# Variants of a nanobody against MJ1413

The target is the UPF0145 protein MJ1413 from Methanocaldococcus jannaschii.

Target sequence: MGGMITTTTPYIEGKKIIKYLGFVHGVASVYVTVKYYEDVKDAYERALRESEDTALIRMVDNAKKLGANAIIGINSNYAMVGEKGDMIMVGIYGTAVVVEEDG

Starting nanobody, numbered sequentially along the chain: QVQLVESGGGMVQPGGSLRLSCAASGFTFFDYNMSWVRRAPGKGPEWVSYISSSGGDTIYADSVKGRFTISRDNAKNTLYLQMNSLKPEDTALYYCARAYRIGYEYDHWGQGTQVTVSS

This is the structural model for those sequences.
């Protein structure tokens, strides 16, 4: 977040990659908690949103520590885990790079 | 309508402490991840800290780790930032921000509360 370019594509239009800093990822897991009068699917979507946001921030923080200003080739994986299948686990990953204006 | 109202700022000496609060209304607070963001004079916004909607995960910018603690009370629709060991570089307008996923942008934030750290 805050000045880190993130994209699922292998490059950023108008920028050139000047350094590859390596693989980065973020992982998060959240229990699905169904609240009173709540539709169950809303609880799952909220947990997924929480997991995704947490994982993304962790990945960005890790990329900043490598000196990156961008992450390319971002992808994510999801799993239902826990003994009751009541926890969403999200892994988000990409390649940390340094980019600059092309041209 | 979404409202976020920050309070608790003020003037303190280096080494002092402040506790910021953010009162949320107009939306289901416990559904949203929240952040504190600050803007120092003449600078762009700087992310400070994040807390997940459940409160189960917290993340801090390196510049504040060990000194600041983010928390939330979902029953009171309130976000907090406990700031200890304050330094002059912490001087800024502090905003409570609701996370939204489009483009890493926060979709709502308040008017901010001023923190000034000076001898």
């Amino acid at each position: 977040m805050g000045g880190m370019i993130t994209t699922t594509t292998p490059y950023i239009e108008g920028k050139k990659i000047i350094k590859y800093l390596g693989f980065v990822h973020g992982v998060a897991s959240v229990y699905v908690t169904v609240k009173y009068y709540e539709d169950v699917k809303d609880a799952y979507e909220r947990a997924l949103r929480e997991s995704e946001d947490t994982a993304l921030i962790r990945m960005v923080d890790n990329a900043k520590k490598l000196g990156a200003n961008a992450i390319i080739g971002i992808n994510s994986n999801y799993a239902m885990v826990g003994e009751k299948g009541d926890m969403i686990m999200v892994g988000i990953y990409g390649t940390a790079v340094v980019v600059e204006e092309d041209g | 309508q979404v409202q976020l109202v920050e309070s608790g700022g003020g003037m303190v000496q280096p080494g002092g402490s402040l506790r910021l609060s953010c009162a949320a209304s107009g939306f289901t607070f416990f559904d949203y991840n929240m952040s504190w963001v600050r803007r120092a004079p003449g600078k762009g916004p700087e992310w400070v800290s994040y807390i997940s909607s459940s409160g189960g995960d917290t993340i801090y910018a390196d510049s504040v780790k060990g000194r600041f603690t983010i928390s939330r009370d979902n029953a009171k629709n309130t976000l907090y930032l406990q700031m200890n060991s304050l330094k002059p570089e912490d001087t800024a307008l502090y905003y409570c921000a609701r996370a939204y996923r489009i483009g890493y942008e926060y979709d709502h934030w308040g008017q901010g509360t001023q923190v000034t750290v000076s001898s």

All structures and binding outcomes described here are computed predictions, not measurements.

1. The first variant changes N to T at position 33 (CDR1) and S to H at position 54 (CDR2). In silico, the pair should lower affinity. Originally, binder N33 hydrogen-bonds to target D53 and binder S54 to target E50. The variant has no reliable pose, and neither change can be blamed alone. The starting design remains the template, the best design so far.

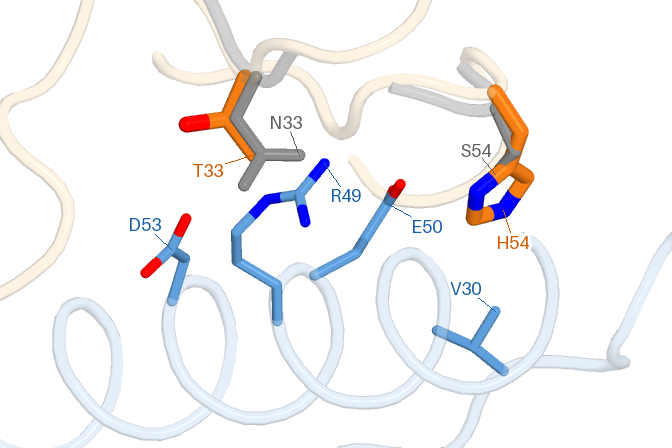
N to T at position 33 and S to H at position 54, with old side chains gray, new ones orange and target V30, R49, E50 and D53 blue. Only one of the repeated predictions is pictured each time, with dashes for its possible hydrogen bonds; the description keeps to bonds found in a majority of the models.

2. For N to K at position 33, the prediction is a decrease in binding. Lysine could in principle pair with target D53, but it may be too long for the space asparagine occupies. The modelled complex is too uncertain to confirm this, and the change is dropped.

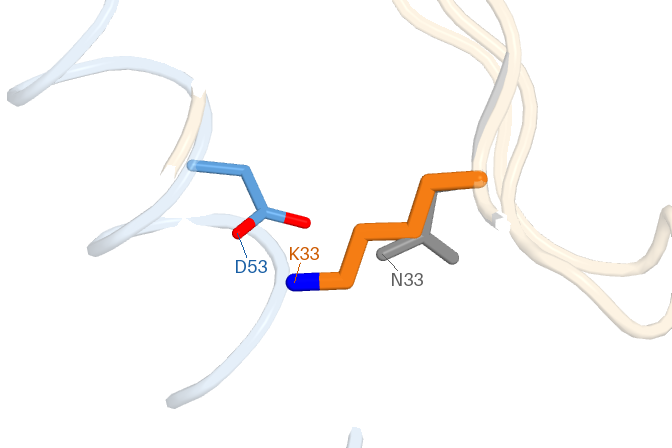
N to K at position 33 near target D53, with the old binder overlaid on the new pose.

3. When I changes to M at position 59 (CDR2), predicted binding weakens. Binder I59 rests against target I57, and flexible methionine may fit there less well than branched isoleucine, although no dependable pose shows it. Isoleucine stays.

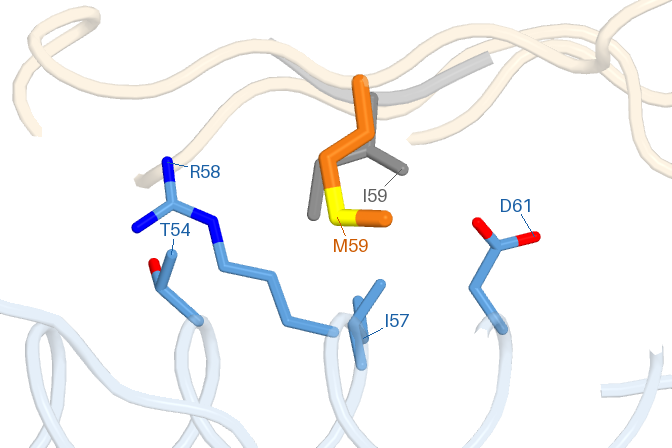
I to M at position 59, with target T54, I57, R58 and D61.

4. This variant combines N to S at position 33 with I to W at position 102 (CDR3). The computed effect is a large improvement. The smaller serine keeps the hydrogen bond to target D53, while tryptophan grazes target L56 where isoleucine had no stable partner. Binder I59 gains contact with target R58, but binder D31 loses its bonds to target R46 and R49, and binder R101 its salt bridge to target E52. These contacts do not explain so large a gain, and the credit cannot be divided. Both changes enter the template.

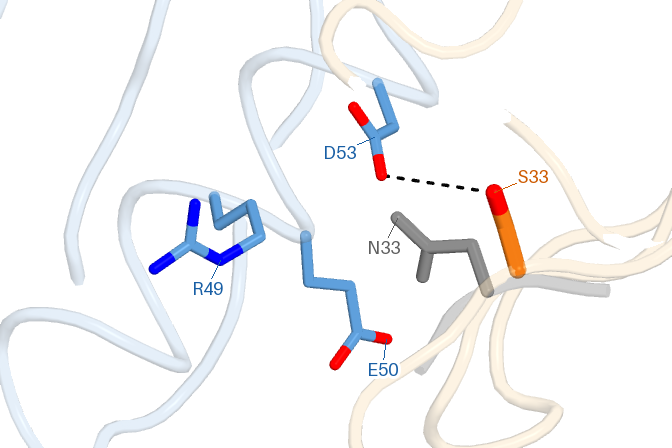
N to S at position 33, with target R49, E50 and D53.

5. With W changed to E at position 102, the binder's hold is expected to loosen greatly. The variant cannot be placed with confidence. Although tryptophan only brushes target L56, its nonpolar bulk may matter, or an added negative charge may be unwelcome near the target's acidic E52 and D53. W102 is retained.

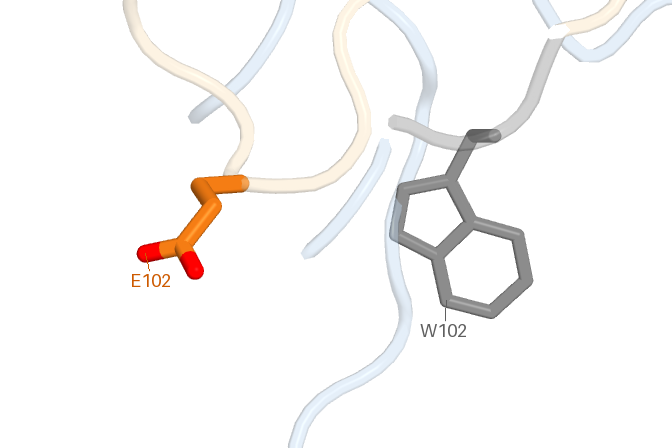
W to E at position 102, with the old binder overlaid on the new pose and no target residue near enough to draw.

6. After F changes to N at position 30 (CDR1), modelled binding is about the same. Phenylalanine lies against target K35 and R46, whereas asparagine makes no lasting contact, and binder S53 loses its hydrogen bond to target E50. New contacts from binder W102 to target I92 and binder Y104 to target M1 may compensate. The template is unchanged.

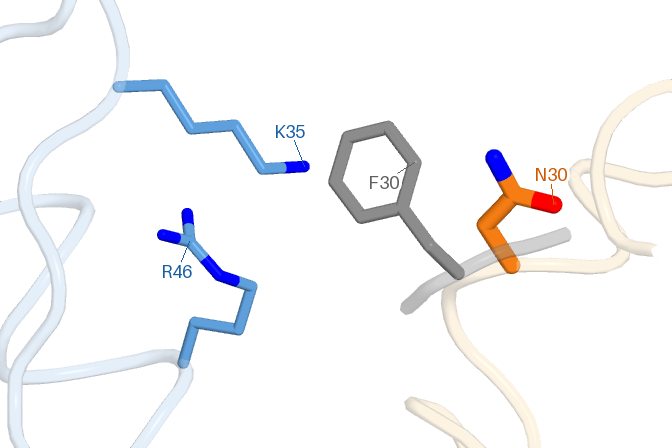
F to N at position 30, with target K35 and R46.

7. In silico, changing F to E at position 30 should raise affinity slightly. Glutamate replaces aromatic packing with a salt bridge to target K35. Since neutral asparagine brings no gain, the negative charge is the likely benefit. Binder D31 also regains its backbone hydrogen bond to target R49, and framework W47 meets target I57. E30 is carried forward.

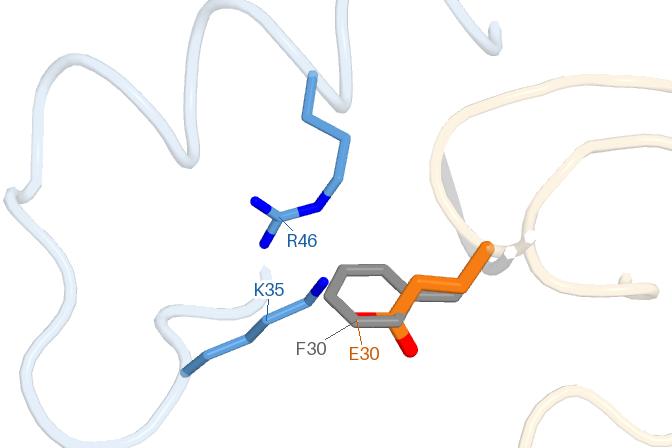
F to E at position 30, with target K35 and R46.

8. For A to R at position 99 (CDR3), the prediction is essentially no difference. Arginine reaches target I57, which alanine does not, but binder S33 loses its hydrogen bond to target D53, among other shifts. Gains and losses may cancel, and the template keeps alanine.

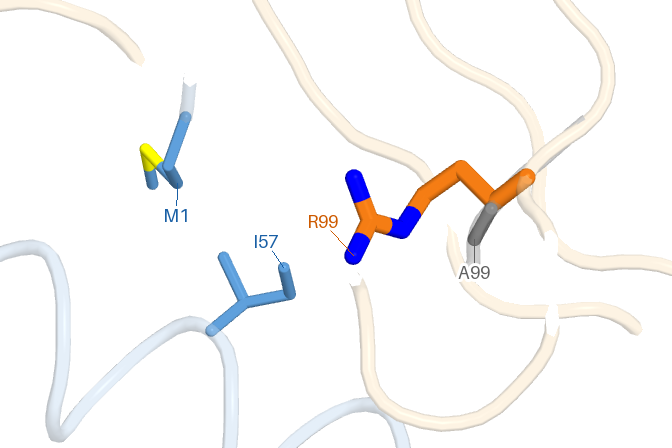
A to R at position 99, with target M1 and I57.

9. When I changes to Q at position 59, predicted binding probably weakens. Glutamine trades packing against target R58 for hydrogen bonds to target R58 and D61. Binder D62, however, comes close to the like-charged target D61. That repulsion, or the loss of a branched nonpolar side chain, may outweigh the new bonds. The change is not kept.

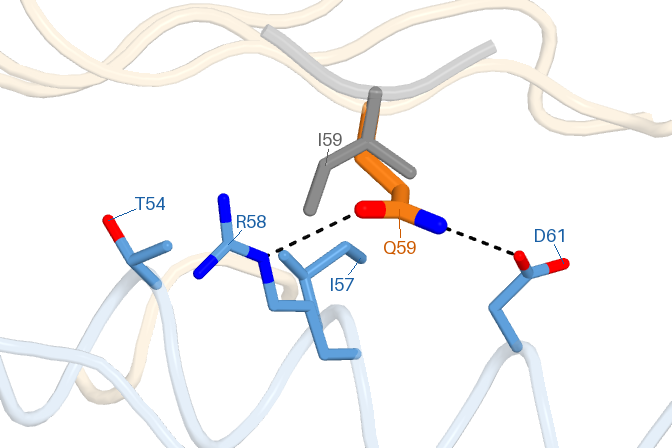
I to Q at position 59, with target T54, I57, R58 and D61.

10. The computed effect of changing A to L at position 99 is roughly neutral. Leucine and binder I59 both gain contact with target I57, while binder W47 loses it. A backbone hydrogen bond to target R49 passes from binder D31 to Y100. The interface seems more rearranged than strengthened, and the template stands.

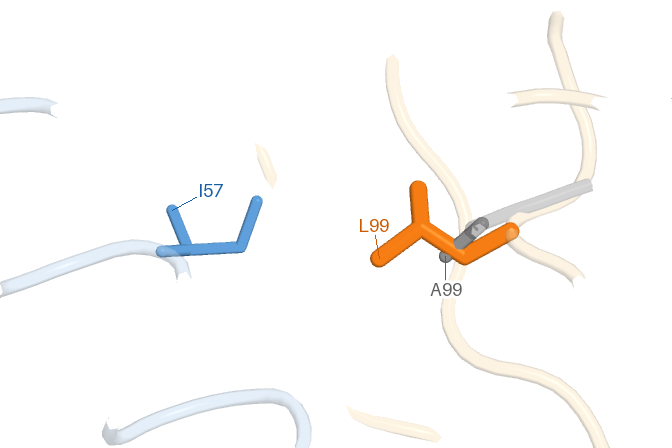
A to L at position 99, with target I57.

11. With A changed to F at position 99, the binder's hold is expected to tighten slightly. The ring lies across target D53, L56 and I57, whereas arginine and leucine reach only I57. A broad, flat side chain plausibly covers this helix face better. Binder Y104 also gains contact with target M4, although binder D31 loses its bond to target R49. F99 joins the template.

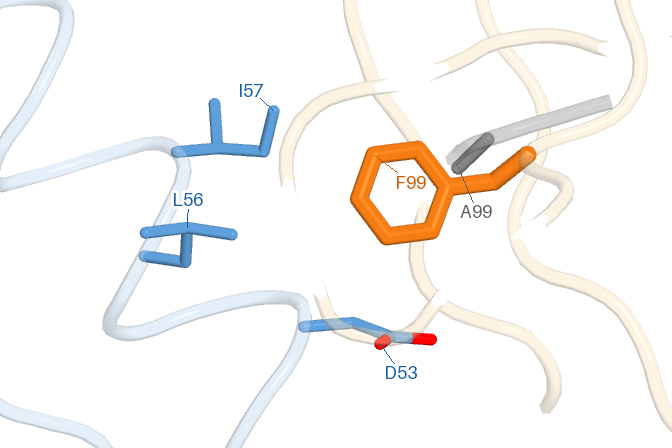
A to F at position 99, with target D53, L56 and I57.

12. After G changes to Y at position 103 (CDR3), modelled binding is largely unaltered. The position, previously without a steady partner, gains a backbone hydrogen bond to target T6, which need not require a tyrosine ring. Binder D31 gains bonds to target R49, while binder I59 loses contact with target R58. Glycine stays.

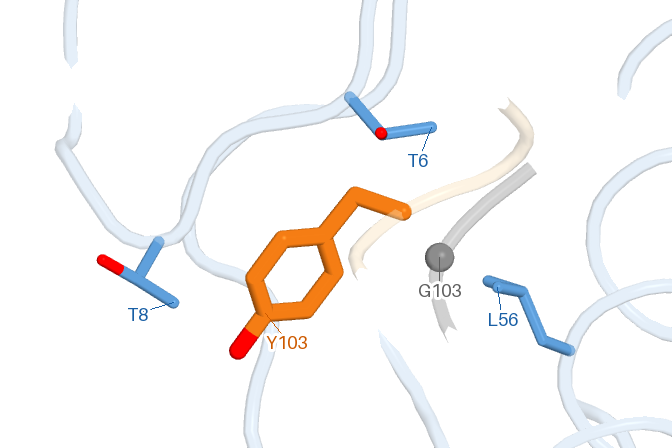
G to Y at position 103, with target T6, T8 and L56.

13. In silico, changing D to H at position 57 (CDR2) should not appreciably alter affinity. Aspartate forms a salt bridge with target R58 but sits near the like-charged target E50. Histidine still touches target T54 and hydrogen-bonds to target R58 and the backbone of target S29. Relief of the repulsion may be offset by the lost salt bridge. D57 is retained.

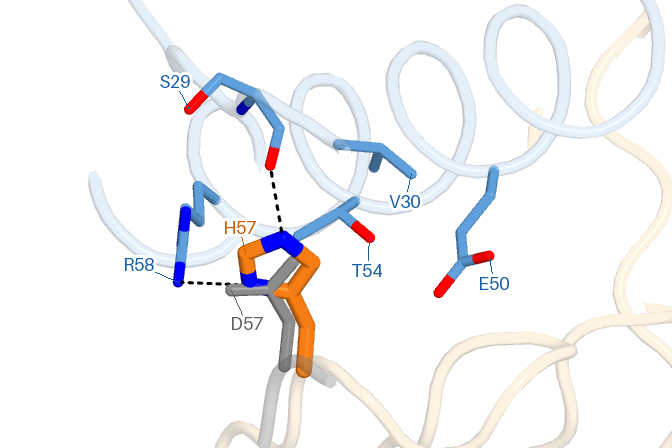
D to H at position 57, with target S29, V30, E50, T54 and R58.

14. For R to T at position 101 (CDR3), the prediction is an increase in binding. In the template, arginine makes only glancing contact with target D53, despite its salt bridges in the starting design. Threonine hydrogen-bonds to that aspartate, suggesting that a short, well-placed donor serves better than a long, flexible cation. The close approach of binder D57 to target E50 also disappears. T101 is kept.

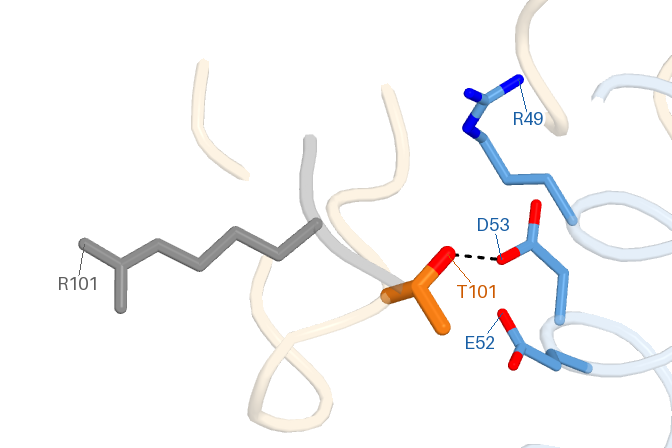
R to T at position 101, with target R49, E52 and D53.

The best design overall is variant 14, which differs from the start by E30, S33, F99, T101 and W102. It is predicted to bind far better than the starting nanobody, with moderate confidence in the modelled interface.

Final sequence: QVQLVESGGGMVQPGGSLRLSCAASGFTFEDYSMSWVRRAPGKGPEWVSYISSSGGDTIYADSVKGRFTISRDNAKNTLYLQMNSLKPEDTALYYCARFYTWGYEYDHWGQGTQVTVSS

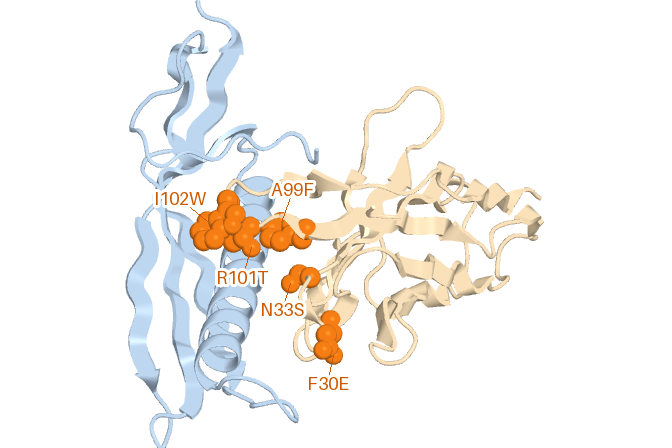
The final complex, with the target pale blue, the binder pale orange and side chains that differ from the start as orange spheres.

The predictions favor a binder that meets the target's helix with short hydrogen-bond donors at its acidic residues and aromatic or branched side chains at its nonpolar ones. Binder S52, S53 and S54 engage target E50, while binder S33 and T101 engage target D53. Binder Y50, I59, F99 and Y104 surround target I57. Acidic residues suit the flanking positive charges, with binder E30 and D31 pairing with target K35, and binder D57 with target R58. Tryptophan is strongly favored over glutamate at binder position 102, though it has no steady contact in the final model.

The models disfavor lysine at binder position 33, the combination of T33 with H54, and methionine and probably glutamine at position 59. Extra contacts alone do not ensure better predicted binding, as R99, L99 and Y103 each add some while others are lost.